Nanobody design against a Victivallis tail assembly chaperone

This site presents a mixed chemical problem: nonpolar side chains lie among acidic ones on the target's helices, next to a strand with backbone groups available for hydrogen bonding. A binder gains by burying the nonpolar surface but pays for stripping water from any polar group it leaves unpartnered. The target is a tail assembly chaperone from Victivallis, possibly a single domain of it, and the binder is a 121-residue nanobody.

Target sequence: MAEKNIILSIGGTDFNFAVDTASYNKYVNEIKPDDKVSPSIRFARRSLTDEKQRAALDDLCDQGLAVDVAGALVEAFRPAVEIEVKNLPSGSKH

Starting nanobody: QVQLQESGGGLVQPGGSLRLSCAASGRTSSRNSMSWFRQAPGKEREFVAVAYWSGIPNFYADSVQGRFTVSRDDAKNTVYLQMNSLKPEDTAVYYCAILARESGTRLKQYWGQGTQVTVSA

In silico complex, binder last:
Amino acid sequence: MAEKNIILSIGGTDFNFAVDTASYNKYVNEIKPDDKVSPSIRFARRSLTDEKQRAALDDLCDQGLAVDVAGALVEAFRPAVEIEVKNLPSGSKH
Amino acid sequence: QVQLQESGGGLVQPGGSLRLSCAASGRTSSRNSMSWFRQAPGKEREFVAVAYWSGIPNFYADSVQGRFTVSRDDAKNTVYLQMNSLKPEDTAVYYCAILARESGTRLKQYWGQGTQVTVSA
């Protein structure tokens, strides 16, 4: 798998990340039943492509969202296998 | 693309319990995390708890650890917050949030409108 550029829009801020297969595999190999937060922080920090956003990312992690951010990066990196919610009749709103 | 609807708020005495619900509709998947935040008058919104998908332990703010339990029903796209041993300092508007795929490799955090919880001394 090639590198993927991923955007997480959190609190009105677009956080810019890049994840490749090596970084993804490293994260998966590091998480343990009793050690998920530290690997998630490391994965999120090394994936961030805009160093100006590091303080804001660290604030999210301090708020307890480290695993959420890492999980979103995992979800965005792997291929979508299911896709569709039901089409709207007019395409106006869900 | 995602709508969230909280319910279950109300007035309760200290030491009491409440159960909040948040139903998600629209474009979601079973791998979206679903979170609770709260905001007391004059304060910034703060994290409370997050329910991850199956097989991942949930996570809680220190101030609620041991008193609150978050859970989810994936078939209903609903997250719950069981609040026990409530204290006056738990008084706040409680919001649910989801981090869901918007398009391609972009995910976005969506918010509900909130439900009021009041713990009257």
């Amino acid at each position: 798998m090639a590198e993927k550029n991923i955007i997480l829009s959190i609190g009105g801020t677009d956080f810019n990340f890049a994840v490749d297969t090596a970084s993804y595999n490293k994260y998966v190999n590091e998480i343990k039943p009793d050690d998920k937060v530290s690997p998630s922080i490391r994965f999120a920090r090394r994936s961030l492509t805009d160093e100006k956003q590091r303080a804001a990312l660290d604030d999210l992690c301090d708020q307890g969202l480290a695993v959420d951010v890492a999980g979103a990066l995992v979800e965005a990196f792997r291929p979508a296998v299911e896709i569709e919610v039901k089409n709207l009749p007019s395409g106006s709103k869900h | 693309q995602v709508q969230l609807q909280e319910s279950g708020g109300g007035l309760v005495q200290p030491g009491g319990s409440l159960r909040l619900s948040c139903a998600a509709s629209g474009r979601t998947s079973s791998r979206n995390s679903m979170s609770w935040f709260r905001q007391a008058p004059g304060k910034e919104r703060e994290f409370v708890a997050v329910a991850y998908w199956s097989g991942i332990p949930n996570f809680y703010a220190d101030s609620v650890q041991g008193r609150f339990t978050v859970s989810r029903d994936d078939a209903k796209n609903t997250v719950y917050l069981q609040m026990n041993s409530l204290k006056p300092e738990d008084t706040a508007v409680y919001y649910c949030a989801i981090l869901a795929r918007e398009s391609g490799t972009r995910l976005k955090q969506y918010w509900g409108q909130g439900t009021q919880v009041t713990v009257s001394a």

All structures and effects here are computed, and none rests on a binding measurement. Numbering is sequential along each chain, with no antibody scheme applied.

At the start, the binder's CDR3 pairs backbone to backbone with target Ile7 and Ser9, while CDR2 lies against the helix bearing target Val67, Asp68 and Gly71. Each candidate carries edits to the binder and is compared with the reference, the best design up to that point. Edits carry forward only when a candidate becomes the reference.

The first candidate, Thr28 to Leu with Ser33 to Glu, gives a large loss in predicted affinity. It cannot be placed reliably on the target. Binder Thr28 has no lasting contact to lose, but Ser33 grazes target Asp68, so glutamate may bring two negative charges together. The paired edits leave that unconfirmed.

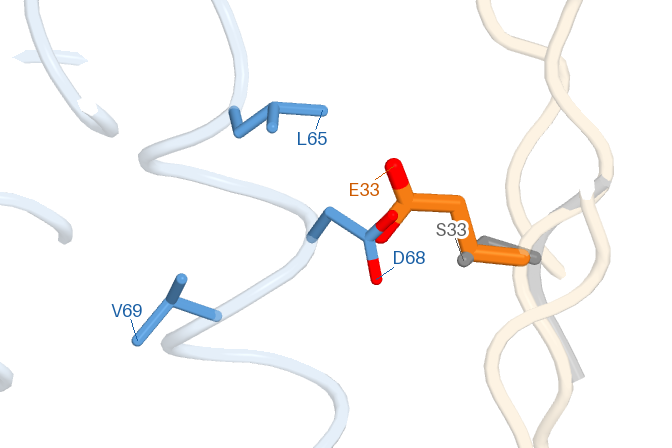
Ser33 to Glu overlaid on the reference pose near target Leu65, Asp68 and Val69, with the old side chain gray, the new one orange and target residues blue. Each close-up shows one of several predicted models, with close polar atoms joined by dashes; the text follows the consensus of the predictions, so the two can differ.

Binding-wise, the candidate with Ser35 to Asn and Lys108 to Gly is predicted to be badly impaired. No dependable pose emerges. In the reference, binder Ser35 just reaches target Asp68 and Lys108 rests on target Ser9. Asparagine might crowd the helix, or glycine might loosen the paired CDR3 strand.

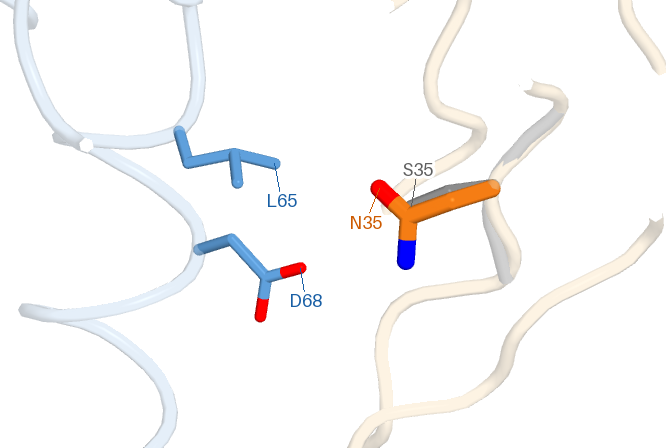
Ser35 to Asn overlaid on the reference pose near target Leu65 and Asp68.

Bearing Leu99 to Arg, the binder is expected to hold the target much less strongly. The leucine sits against target Ala72, and with arginine the pose becomes uncertain. A long, charged side chain seems a poor fit for this nonpolar contact, even with target Asp68 nearby.

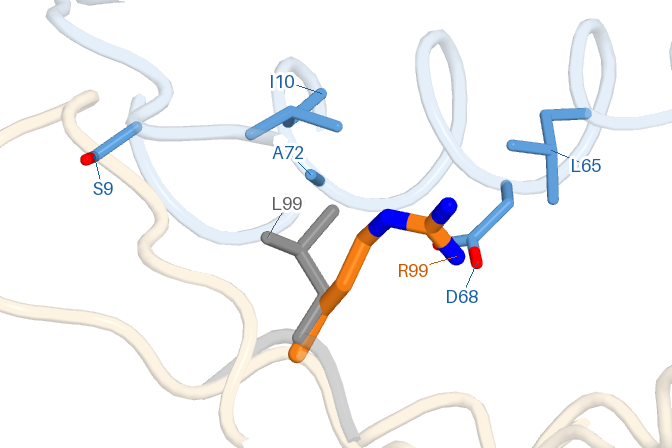
Leu99 to Arg overlaid on the reference pose near target Ile10, Leu65, Asp68 and Ala72.

Arg31 to Lys with Pro57 to Tyr probably impairs binding, as modelled. The binder adopts a different pose. Its Arg31 lies near the like charge of target Arg78, whereas the lysine forms a salt bridge with target Glu75. Position 57 trades target Lys36 for Asp34 and Val37. These favorable-looking contacts do not explain the loss.

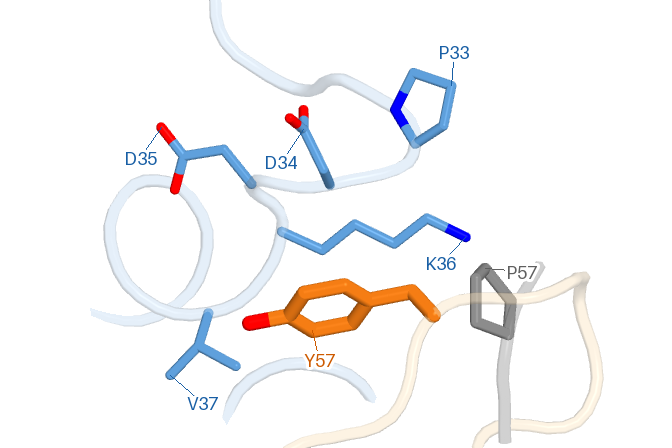
Pro57 to Tyr beside target Asp34, Lys36 and Val37.

Applied to this binder, Lys108 to Thr is predicted to be roughly neutral, so the reference stays. The pose differs, and threonine does not keep the lysine's contact with target Ser9. That contact and the positive charge both appear dispensable.

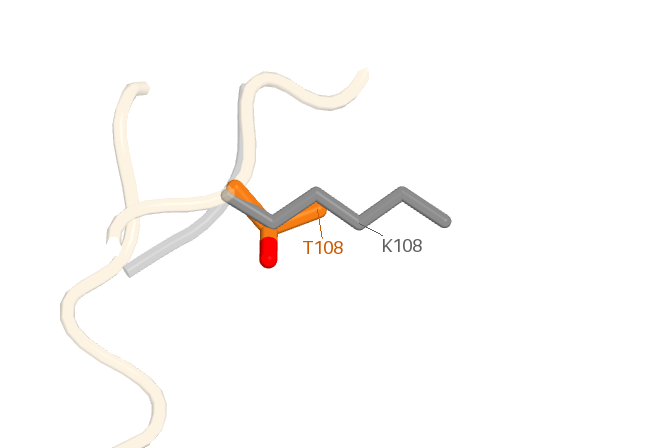
Lys108 to Thr, with the old binder overlaid on the new pose and no target residue close enough to draw.

Tyr52 to Trp with Leu107 to Tyr gives a gain in predicted affinity, and this candidate becomes the reference. Binder Tyr52 contacts target Val67 and the Asp68 backbone, while the larger tryptophan reaches target Tyr27, Ile31, Gly71 and Val74. Binder Tyr107 retains the backbone pairing and the contacts with target Leu8, Glu75 and Ala76, adding a hydrogen bond to Glu75. Elsewhere, binder Arg101 loses its hold on Glu75 and Arg31 bonds to the backbone of target Arg78. Broader burial and the new hydrogen bonds may outweigh that loss, though neither edit can be credited alone.

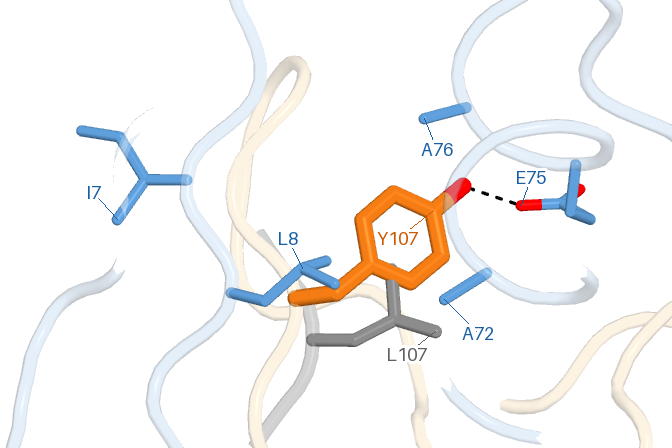
Leu107 to Tyr among target Ile7, Leu8, Ala72, Glu75 and Ala76.

For binding, the candidate with Ser33 to Gly and Arg106 to Leu is predicted to be severely impaired. Glycine gives up the light contact with target Asp68. Leucine still lies against target Ile7 but cannot replace the arginine's salt bridge to target Asp14. The pose shifts, and binder Trp52 leaves target Tyr27. The missing salt bridge is a plausible cause, but the glycine may contribute.

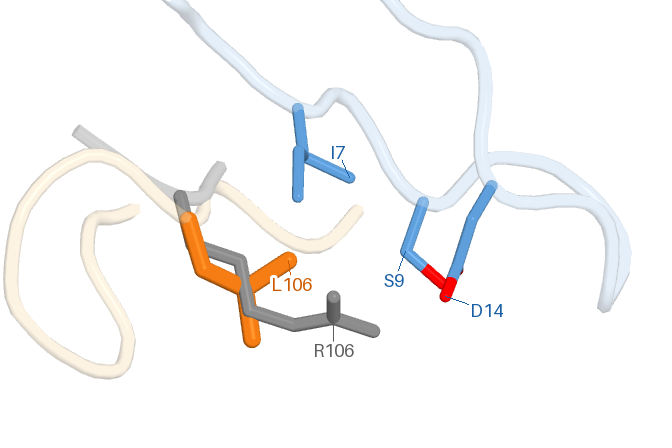
Arg106 to Leu beside target Ile7, Ser9 and Asp14.

Carrying Thr28 to Met and Lys108 to His, the binder is expected to bind far less strongly. Its placement is unreliable. In the current reference, binder Thr28 hydrogen bonds to the backbone of target Ile83, and Lys108 touches target Ser9. Methionine lacks threonine's hydroxyl and might disturb the Ile83 contact, although this pair cannot establish that.

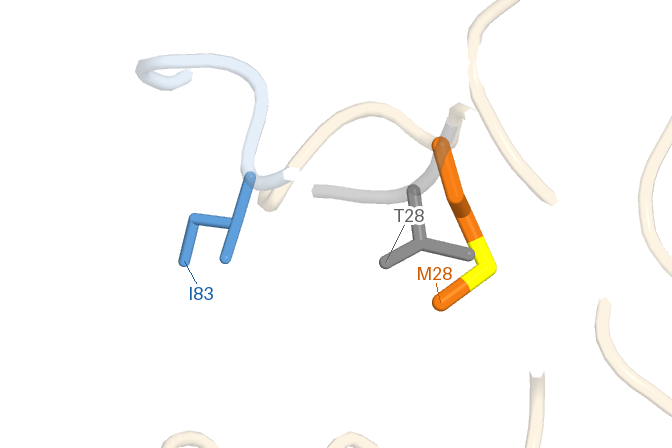
Thr28 to Met overlaid on the reference pose near target Ile83.

Arg27 to Thr with Ser33 to Ile probably improves binding by a large margin, according to the prediction, and both edits carry forward. Position 27 gives up a salt bridge to target Glu82. Where serine only grazes target Asp68, isoleucine settles against Asp68, Gly71 and Ala72. Glycine and alanine leave room on a helix surface, which a branched nonpolar side chain can plausibly fill. The pose shifts, letting binder Arg31 pair with target Glu75 and Trp52 bond to the backbone of target Val67. Either edit could drive that shift.

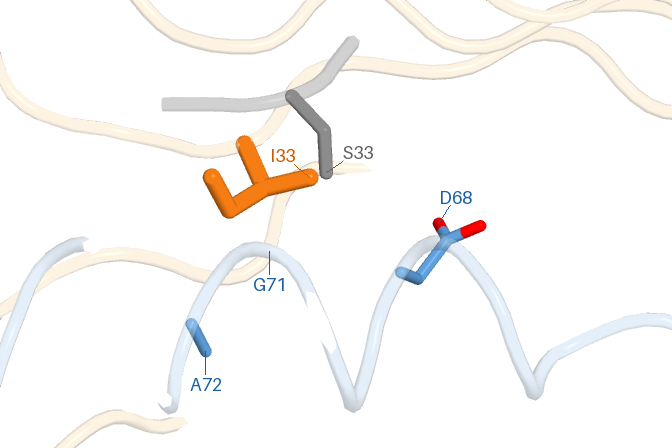
Ser33 to Ile beside target Asp68, Gly71 and Ala72.

In this binder, Gln109 to Leu is predicted to be beneficial, and the candidate becomes the reference. Leucine keeps the backbone bond to target Ser9 and the contact with Ile10, and also reaches target Leu65. A hydrocarbon side chain likely suits these nonpolar neighbors better than an amide does. Further away, binder Pro57 gains a backbone hydrogen bond to target Lys36, and Phe59 meets target Val37.

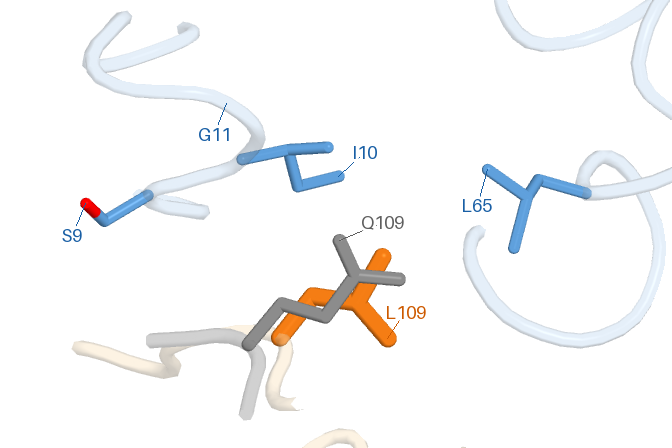
Gln109 to Leu among target Ser9, Ile10, Gly11 and Leu65.

Thr27 to Arg with Trp52 to Phe gives a large loss in predicted affinity. The restored arginine finds no stable partner. Binder Trp52 spans target Tyr27, Val67, Ala70, Gly71 and Val74, whereas phenylalanine touches only Lys36 and Val67 and cannot donate the hydrogen bond to the Val67 backbone. The pose shifts, and binder Tyr107 loses its bond to target Glu75, so the disturbance extends to CDR3.

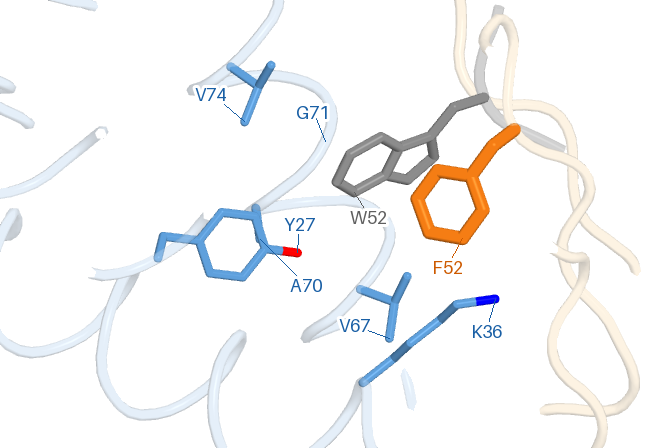
Trp52 to Phe among target Tyr27, Lys36, Val67, Ala70, Gly71 and Val74.

In binding terms, the candidate with Val50 to Pro and Ile56 to Phe is predicted to be impaired. Binder Val50 rests on target Val67 and Ile56 skims target Lys36 and Leu88, but neither replacement holds a contact. The pose shifts, and binder Trp52 loses target Tyr27, Ala70 and its Val67 hydrogen bond. Proline may distort the backbone leading into CDR2, though its effect is not isolated.

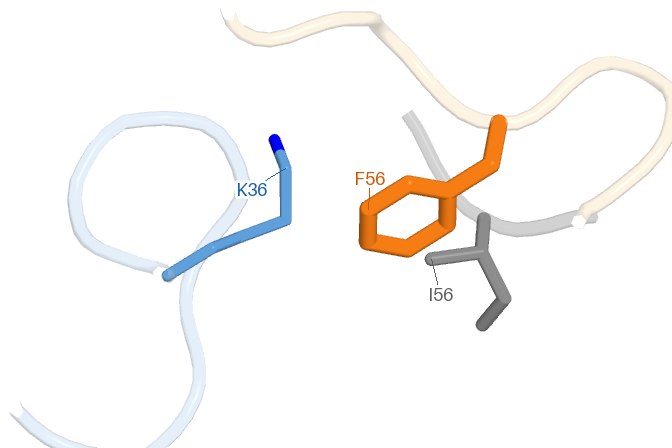
Ile56 to Phe near target Lys36, with the old binder overlaid on the new pose.

Bearing Trp52 to Phe alone, the binder is expected to bind less strongly. The ring contacts target Val67, Gly71 and Glu75, losing Tyr27, Ala70, Val74 and the hydrogen bond. Binder Val50 and Trp53 lose contacts too. The drop is milder than with Thr27 to Arg included, suggesting that threonine at 27 helps despite having no steady target contact.

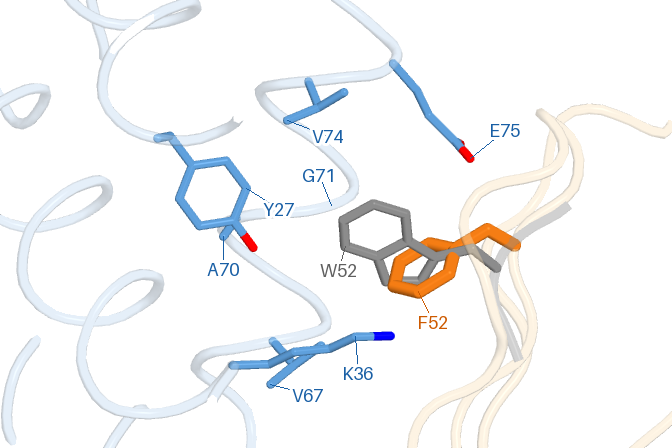
Trp52 to Phe among target Tyr27, Val67, Ala70, Gly71, Val74 and Glu75.

Trp52 to Ile probably makes little difference to predicted binding, and the reference stays. Of the tryptophan's partners, isoleucine keeps only target Gly71. Binder Ile56 picks up target Ile31, while Tyr107 loses its bond to target Glu75. The contacts do not explain why isoleucine fares better than phenylalanine, and they show that covering more surface is no simple rule at this position.

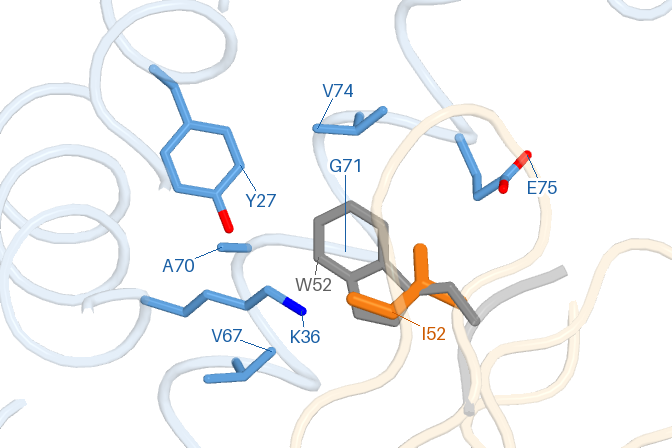
Trp52 to Ile among target Tyr27, Val67, Ala70, Gly71 and Val74.

Applied to this binder, Leu109 to Arg is predicted to be highly detrimental. No trustworthy pose is found. The leucine lies against target Ile10 and Leu65, where a charged group would presumably be costly to bury. Leucine, glutamine and arginine thus fall in order of increasing polarity and weakening predicted binding.

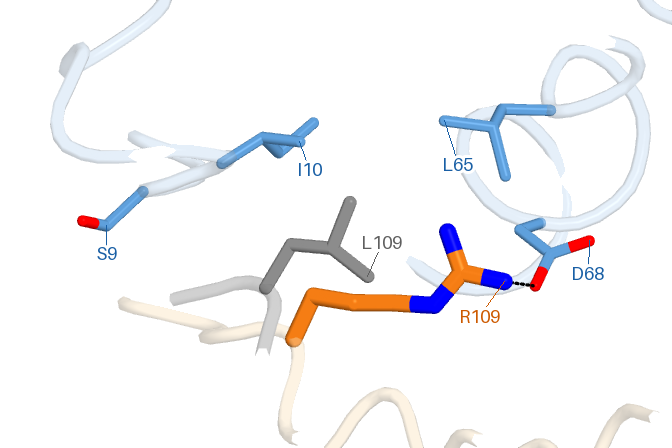
Leu109 to Arg overlaid on the reference pose near target Ser9, Ile10, Leu65 and Asp68.

Arg31 to Gly with Pro57 to Asn gives approximate parity in predicted affinity, leaving the reference in place. The salt bridge to target Glu75 and the backbone bond to target Lys36 both fade to glancing contacts, and binder Trp52 and Tyr107 lose some contacts as well. Neither the salt bridge nor the backbone bond seems essential, although the edits could offset each other.

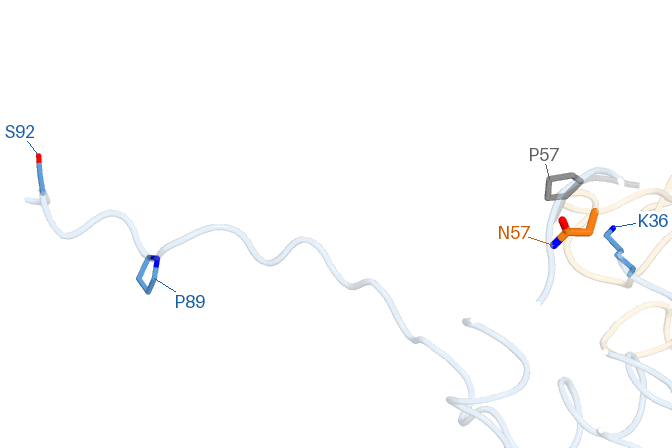
Pro57 to Asn near target Lys36, Pro89 and Ser92.

Binding-wise, the Lys108 to His candidate is predicted to be essentially unchanged and is not carried forward. Histidine rests on target Ser9 just as lysine does. This points toward Thr28 to Met as the cause of the earlier paired loss, with the caveat that the reference has since changed.

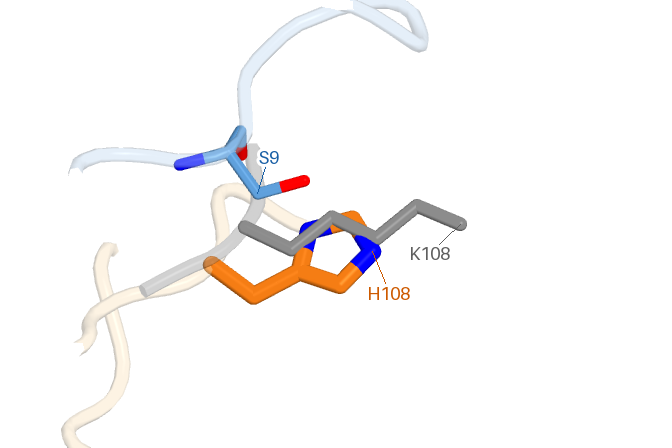
Lys108 to His beside target Ser9.

With Arg31 to Asn and Ile33 to Ser, the binder is expected to bind much less strongly. Asparagine touches target Glu75 without a salt bridge. Serine gives up the isoleucine's close fit against target Asp68 and Gly71, and binder Trp52 loses target Ala70, Val74 and its Val67 hydrogen bond. Since a candidate with glycine at 31 holds level, the loss of Ile33 is the likelier cause.

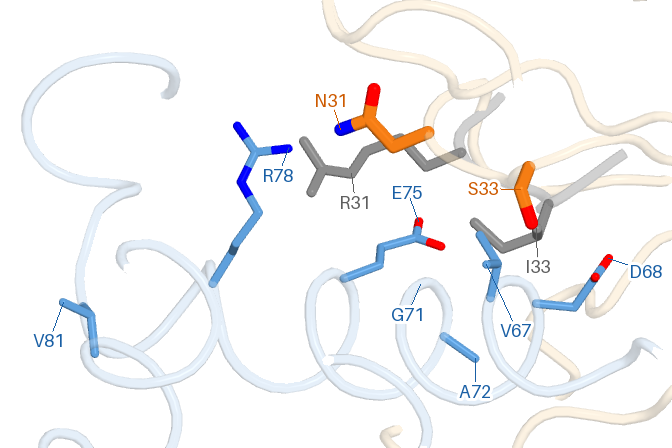
Arg31 to Asn and Ile33 to Ser near target Asp68, Gly71, Ala72, Glu75 and Arg78.

The best design overall is the Gln109 to Leu candidate, which also carries Arg27 to Thr, Ser33 to Ile, Tyr52 to Trp and Leu107 to Tyr. It is predicted to bind far better than the starting nanobody, and its interface is modelled with confidence.

Final sequence: QVQLQESGGGLVQPGGSLRLSCAASGTTSSRNIMSWFRQAPGKEREFVAVAWWSGIPNFYADSVQGRFTVSRDDAKNTVYLQMNSLKPEDTAVYYCAILARESGTRYKLYWGQGTQVTVSA

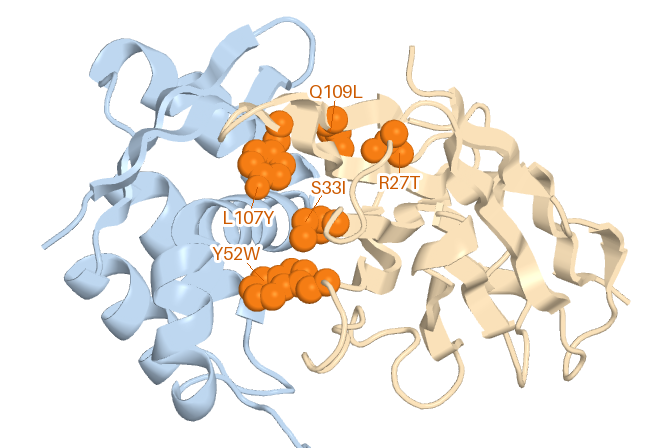
The final complex, with the target pale blue, the binder pale orange and side chains that differ from the start as orange spheres.

The predictions favor a binder that pairs its CDR3 backbone with target Ile7 and Ser9 and covers the adjacent helix with nonpolar side chains. The clearest preferences are leucine at binder 109, against target Ile10 and Leu65, and leucine at 99, against target Ala72. Isoleucine at 33, over target Asp68 and Gly71, is supported by paired edits, and threonine is preferred to arginine at 27. Position 52 takes tryptophan or isoleucine better than phenylalanine.

Around this core, the favored design keeps binder Tyr107 against target Leu8 and Glu75, and Arg106 paired with target Asp14, though neither is tested alone. Binder 108 tolerates threonine or histidine, and the salt bridge from Arg31 appears optional. The predictions argue most directly against arginine at 99 or 109. With less certainty, they also discourage glutamate, glycine or serine at 33, bulky nonpolar replacements for Thr28, and proline at 50.